# Redesigning an antibody against a clostridial ribose 5-phosphate isomerase

The target is a Clostridium protein, or possibly one domain of it, annotated as ribose 5-phosphate isomerase. The site spans helices and loops rich in glutamate, mixed with lysines and a few hydrophobic and aromatic residues.

Target sequence: MFIKNDYEKIIEAICAIKGIREEELVKILEDKNCRYLMFFLMKKYNCLDVNRLNEDFYIKNKRIVTYGIKKAEEKLLINRDFRAMYFKTQKIIEQMK

Starting antibody Fv, heavy and light chains: VH: DVQLQESGPSLVKPSQTLSLTCSVTGDSITSNRWSWIRKFPGNRLEYMGYVGSSGSTYYNPSLKSRISITRDTSKNQYYLDLNSVTTEDTATYYCANFRLSYWGQGTLVTVSA VL: DIVLTQSPATLSVTPGNSVSLSCRASQSVSRILHWYQQKSHESPRLLIKAASDLQSGIPSRFSGSGSGTDFTLSINSVETEDFGMYFCQQGYSGPSTFGGGTKLEIK

Predicted starting complex, target first:
Amino acid sequence: MFIKNDYEKIIEAICAIKGIREEELVKILEDKNCRYLMFFLMKKYNCLDVNRLNEDFYIKNKRIVTYGIKKAEEKLLINRDFRAMYFKTQKIIEQMK
Amino acid sequence: DVQLQESGPSLVKPSQTLSLTCSVTGDSITSNRWSWIRKFPGNRLEYMGYVGSSGSTYYNPSLKSRISITRDTSKNQYYLDLNSVTTEDTATYYCANFRLSYWGQGTLVTVSA
Amino acid sequence: DIVLTQSPATLSVTPGNSVSLSCRASQSVSRILHWYQQKSHESPRLLIKAASDLQSGIPSRFSGSGSGTDFTLSINSVETEDFGMYFCQQGYSGPSTFGGGTKLEIK
């Protein structure tokens, strides 16, 4: 039996929401809100994996991840569109097996 | 350390299906995306496609009607099936991880009558 | 499909000298451009990922630069073990594609 992990669910959900093809997942980084949301959800679901982030996104600097999480937390409080994207994305993740 | 090894026939007749196996050790097949690449005579490389950790697939549009990439998680193997081959499918076939940092040794498949 | 054009097709060099290999993309690939070495009867070996990131285990005489459409692989003080084929590859958009290769040979 094959079970999809939370790291992959998060990436797939963001790709689905933003119309990014999964084979082009590096394009998540081009939209700052997608990037912030991705890092935040990975922290929330306890699946931040530095090695996988480097392999998938070529991220070497942990400060980029920490900054993105901080920006996402701020935007969740004050930005209606960001909250809407968060809830849509989380709903898709929760419906995945 | 991750290791990949291709296996399968070295000779296939035109119109048949080319079928190859990649055996993966040192990592679970379900924890990564796994690719097939081929190198034609004359040093031209072509990315063929991958199977993802969820079992989803991506195929190069140039091959989409002929290619199938599948896996068997209990054997930690993934497979290439390329239908309706011609002599133009003669190439060395490689399996590799998604980011192409680990490669198998390659297997030459000749398509000839 | 994004076309990667490598130049020169063949580069002859005396060991000890430095060389640069060019890869040009038909449209922007951001930094998502990788370099591989392939010697005779061997599998490709990843050298540089994401334009400039040296892969673990690769000698520091290899370096990469560029962004967008123009990329360079540099080898400082070529050694005899460096002769072989060099390929670039984009993983940014559409089907991933490879350049046609540059053959590095002894002068």

Numbering runs sequentially along each chain, and antibody residues are marked heavy or light. Every structure and binding outcome here is predicted, not measured. Each design is built on and compared with the template, the best design so far.

## Heavy T30Y, S54W, R99N and light A50Y

What happens to binding when the antibody carries these substitutions?

Result: It probably deteriorates sharply, and no reliable pose emerges. In the template, heavy R99 in CDR-H3 hydrogen-bonds to target Y58 and the backbone of target E55 and D56, while light A50 lies against target Y58. Asparagine may be too short and tyrosine too bulky for those jobs, but the effects cannot be separated.

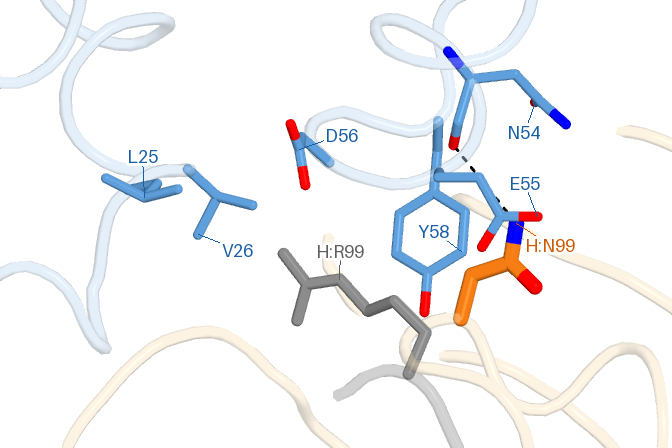
Heavy R99N near target E55, D56 and Y58, with the old side chain gray, the new one orange and the target blue. Here and below, any dashes link polar atoms that lie close in one sampled model; some don't hold up in repeat predictions, and the text doesn't count them.

## Light Y92F and S93D

How does this design bind compared with the template?

Result: It is predicted to bind far more weakly, with no dependable pose. In CDR-L3, light Y92 rests on target K27 and E30 and hydrogen-bonds to the glutamate, while light S93 bonds to the lysine. Removing the tyrosine hydroxyl or adding negative charge near an acidic patch could each be costly.

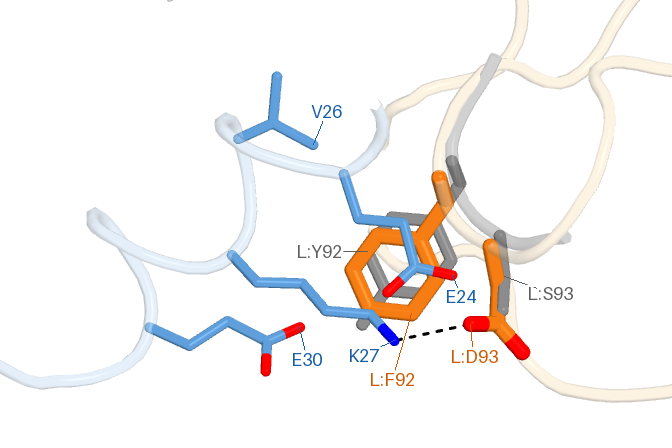
Light Y92F and S93D near target K27 and E30.

## Heavy S53F

Is heavy S53F worse at binding than the template?

Result: Yes, it is predicted to be worse. This CDR-H2 serine hydrogen-bonds to target E8. Phenylalanine gives up that bond and lies against target E8 and R52, while heavy N32 gains a bond to target E55. The rigid ring may fit poorly despite the added contacts.

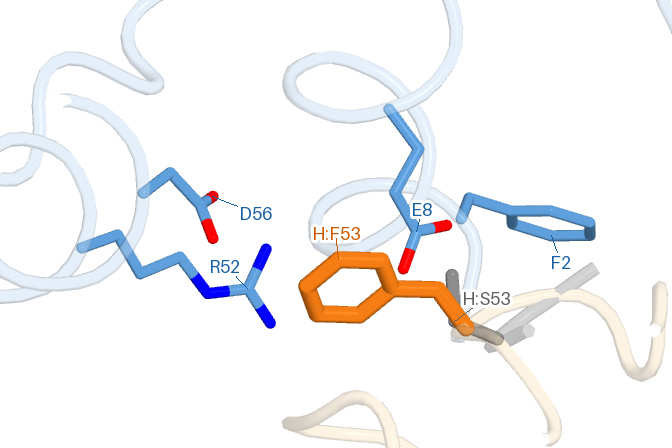
Heavy S53F near target E8 and R52.

## Heavy S53G

Does heavy S53G weaken or strengthen binding?

Result: Neither; predicted binding holds steady. Glycine makes no lasting contact, so the serine's bond to target E8 appears dispensable. Its loss alone is therefore unlikely to explain the phenylalanine result.

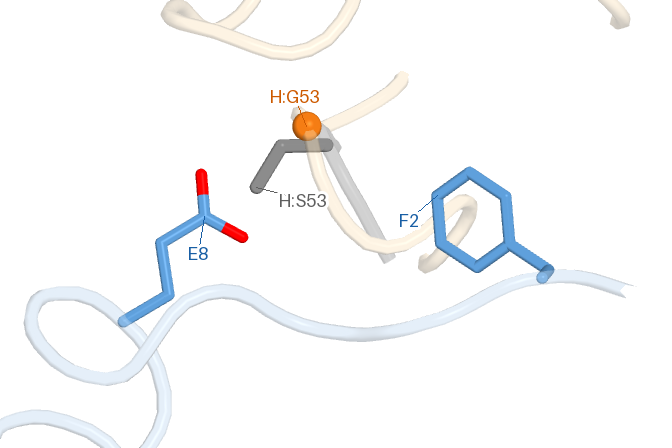
Heavy S53G near target F2 and E8.

## Heavy N97H

Which direction does affinity move with heavy N97H?

Result: Computed affinity stays about where it is. The CDR-H3 asparagine only grazes target E55, and histidine settles against it. Closer contact need not bring a gain.

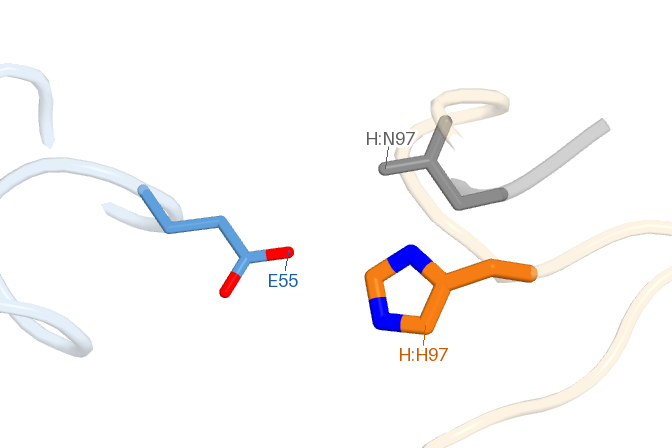
Heavy N97H beside target E55.

## Heavy S31G and light G94H

What happens to binding with this pair?

Result: It probably stays level. Heavy position 31 remains marginal to the interface. Light H94 keeps the glycine's backbone hydrogen bond to target E24 and adds contact with target E23 and E24, suggesting there is room for a side chain.

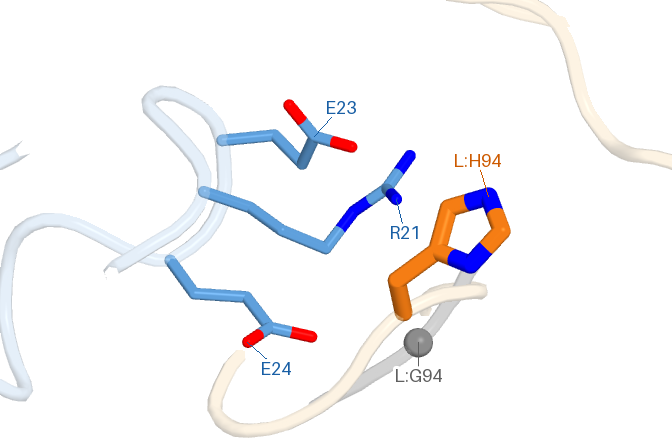
Light G94H near target R21, E23 and E24.

## Heavy R33N and S101Y

How does this design compare with the template?

Result: It is expected to bind more weakly. Heavy R33 in CDR-H1 forms a salt bridge with target D56, whereas asparagine holds no stable contact. Heavy Y101 leans on target E55, which heavy R99 no longer lies against. Losing positive charge on an acidic surface is a plausible cause, though the tyrosine may contribute.

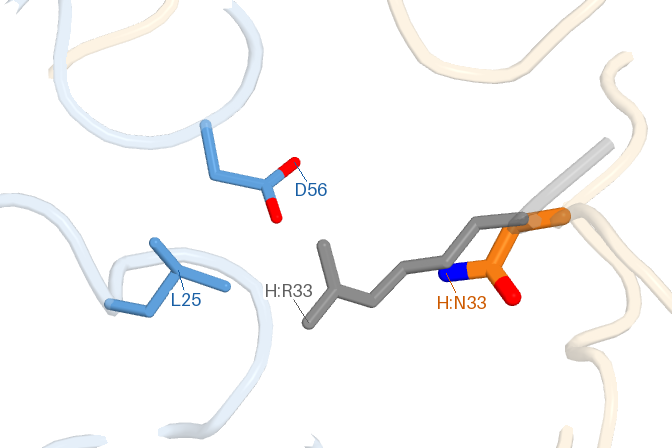
Heavy R33N near target L25 and D56.

## Light R31F and Y92F

Is this pair worse at binding than the template?

Result: Yes, far worse in the prediction, which finds no convincing pose. Light R31 has no consistent target contact in the template, so suspicion again falls on the hydroxyl linking light Y92 to target E30. Light Y92F is never tested alone, however, and the lost arginine charge could matter too.

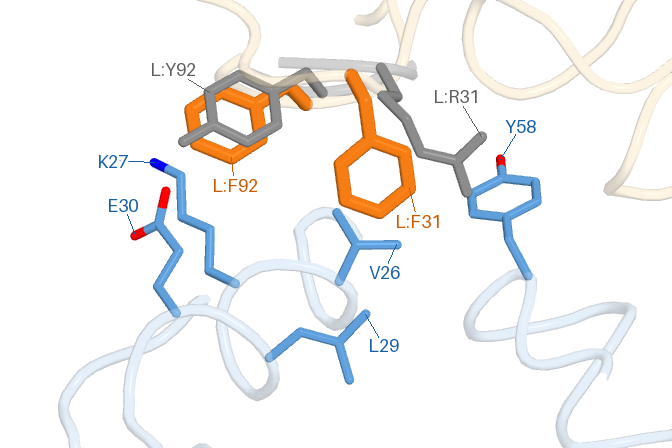
Light R31F and Y92F with target K27, E30 and Y58.

## Heavy Y58H, R99G and light I32E, H34I

Do these substitutions weaken or strengthen binding?

Result: They greatly weaken predicted binding, leaving the pose uncertain. In the template, heavy Y58 rests on target E23, while heavy R99, light I32 and light H34 surround target Y58, the arginine and histidine hydrogen-bonding to it. Dismantling that pocket probably hurts, though no single substitution can be blamed.

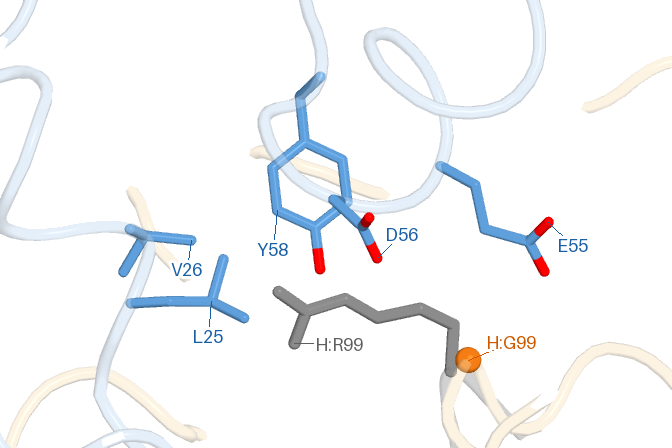
Heavy R99G, laid onto the earlier design's pose, near target E55, D56 and Y58.

## Heavy S54G

Which way does affinity move with heavy S54G?

Result: Predicted affinity hardly moves. The CDR-H2 serine brushes target E12 and the glycine brushes target K4, so neither seems to contribute much.

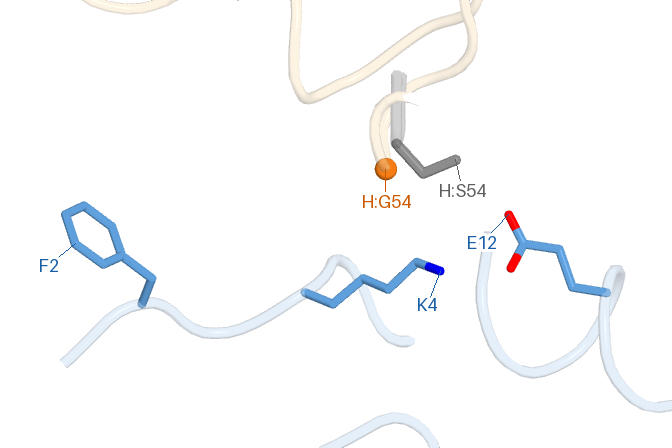
Heavy S54G near target K4 and E12.

## Light D53Q

What happens to binding when the antibody carries light D53Q?

Result: It probably improves. The CDR-L2 aspartate forms a salt bridge with target K60. The longer, neutral glutamine instead hydrogen-bonds to target N54 and the backbone of target Y58, and lies against target Y58 and K60. These contacts apparently outweigh an ion pair, which may be worth little if exposed to water. This design becomes the template.

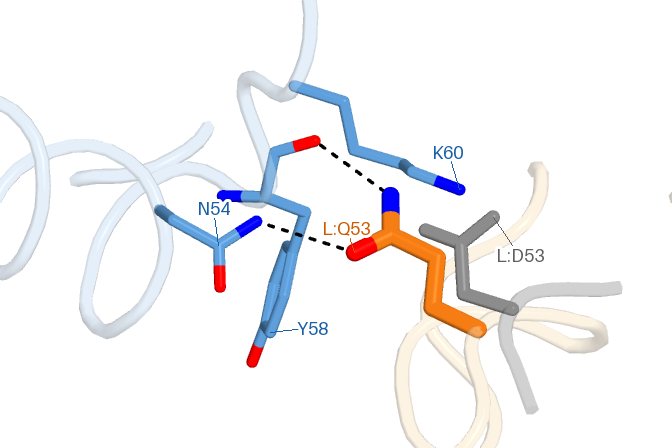
Light D53Q with target N54, Y58 and K60.

## Heavy S53T

How does heavy S53T bind compared with the new template?

Result: It is modelled as binding more weakly. Serine and threonine both rest on target E8, but heavy N97 loses a hydrogen bond it makes to target E55 in this template. Branching next to the backbone may disturb the loops; the local contacts do not explain the drop.

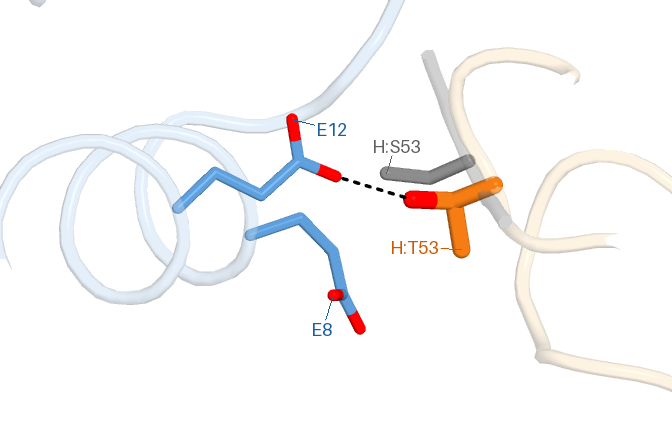
Heavy S53T near target E8 and E12.

## Heavy S31G, Y50I, F98Y and light Y92S

Is this design worse at binding than the template?

Result: Yes, it is predicted to be much worse. Heavy I50 loses the tyrosine's packing and hydrogen bond at target E23, and light S92 scarcely reaches target K27 and lets go of E30. Backbone bonds from heavy position 31 to target R52 and light G94 to target E24 also vanish, as does the heavy N97 bond. Heavy Y98 adds contact with target E23 alongside L25, and heavy Y58 reaches target R21, but these apparently cannot offset the losses.

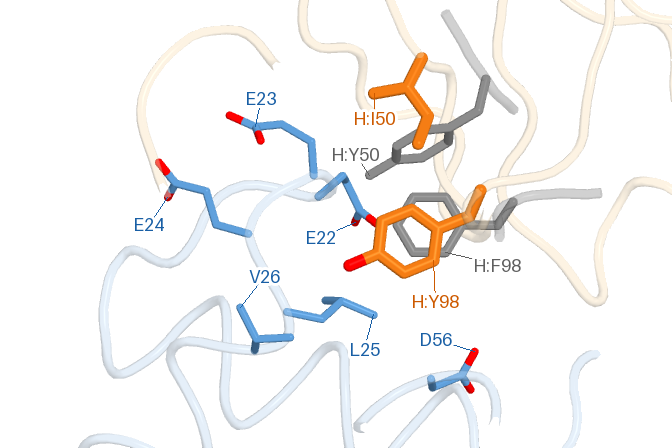
Heavy F98Y and Y50I near target E22, E23 and L25.

## Light G91S and G94A

Does this pair weaken or strengthen binding?

Result: It strengthens predicted binding. Light A94 keeps the backbone bond to target E24 and adds packing on target E23 and E24. Light position 91 shifts from grazing target E23 and V26 to grazing target Y58. Histidine makes similar contacts at light 94 without a gain in its design, so packing alone may not be the reason; replacing two glycines could also stiffen CDR-L3. Both substitutions enter the template.

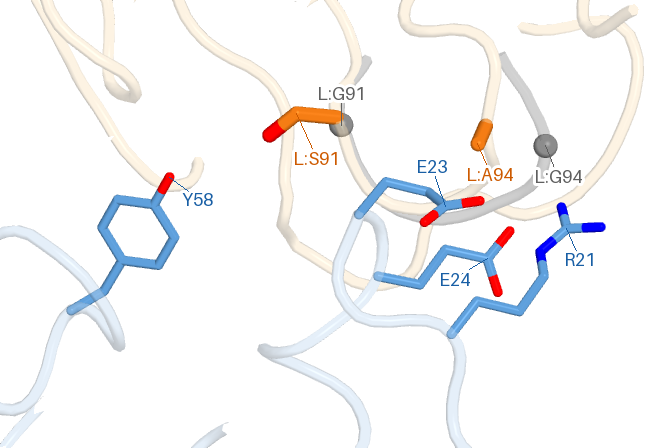
Light G94A and G91S with target E23, E24 and Y58.

## Heavy G52S, S53L, S54D and F98W

Which direction does affinity move with these substitutions?

Result: Upward, by prediction. Heavy S52 hydrogen-bonds to target E22, where glycine has no firm contact. Heavy D54 trades the template serine's hydrogen bond to target E12 for a salt bridge with target K4. Heavy L53 and W98 keep their predecessors' packing on target E8 and L25, respectively. Heavy R33 gains a salt bridge with target E22 and heavy R99 a bond to the backbone of target E55, while heavy S31 loses its bond to target R52. Better polar pairing may explain the gain, but the credit belongs to the group, which is carried forward whole.

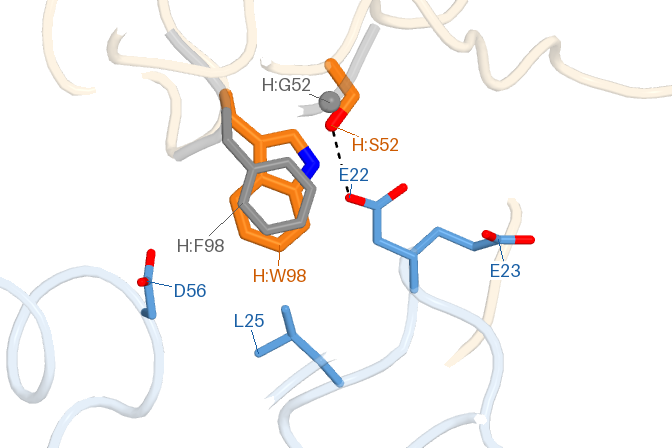
Heavy F98W and G52S near target E22 and L25.

## Heavy Y50F

What happens to binding with heavy Y50F?

Result: It probably stays level. In this template, the CDR-H2 tyrosine lies against target E22 and E23 and hydrogen-bonds to target E22. Phenylalanine keeps the packing without the bond, suggesting that the ring matters more than the hydroxyl. The template keeps its tyrosine.

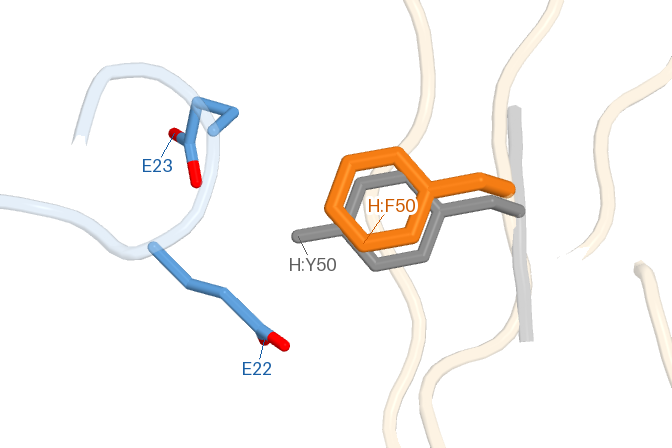
Heavy Y50F beside target E22 and E23.

## What the target wants

The best design combines heavy G52S, S53L, S54D and F98W with light D53Q, G91S and G94A. It is predicted to bind far better than the starting antibody, with a confidently modelled interface.

Final sequences: VH: DVQLQESGPSLVKPSQTLSLTCSVTGDSITSNRWSWIRKFPGNRLEYMGYVSLDGSTYYNPSLKSRISITRDTSKNQYYLDLNSVTTEDTATYYCANWRLSYWGQGTLVTVSA VL: DIVLTQSPATLSVTPGNSVSLSCRASQSVSRILHWYQQKSHESPRLLIKAASQLQSGIPSRFSGSGSGTDFTLSINSVETEDFGMYFCQQSYSAPSTFGGGTKLEIK

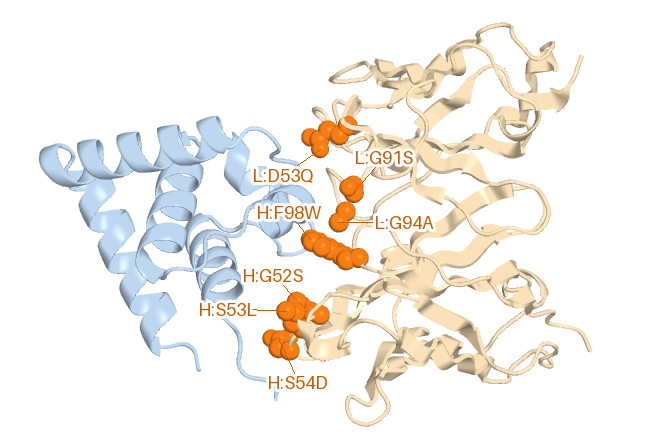
The final complex, with the target pale blue, the antibody pale orange and side chains that differ from the start as orange spheres.

The predictions favor enclosing target Y58 with heavy R99 and light I32, H34, K49 and A50, joined by a neutral hydrogen-bonding glutamine at light 53. On the acidic face, they favor arginine at heavy 33, which now bridges target E8 and E22, and aromatic rings at heavy 50 and 58 against target E23. They also favor keeping light Y92 on target K27 and E30.

Other features are favored only in combination: serine at heavy 52 for target E22, leucine at heavy 53 on target E8, aspartate at heavy 54 for target K4, tryptophan at heavy 98 on target L25, and small side chains in place of glycine at light 91 and 94.

The predictions argue against phenylalanine or threonine at heavy 53. They also discourage replacing heavy R33, heavy R99 or light Y92, although those are only ever changed alongside other residues.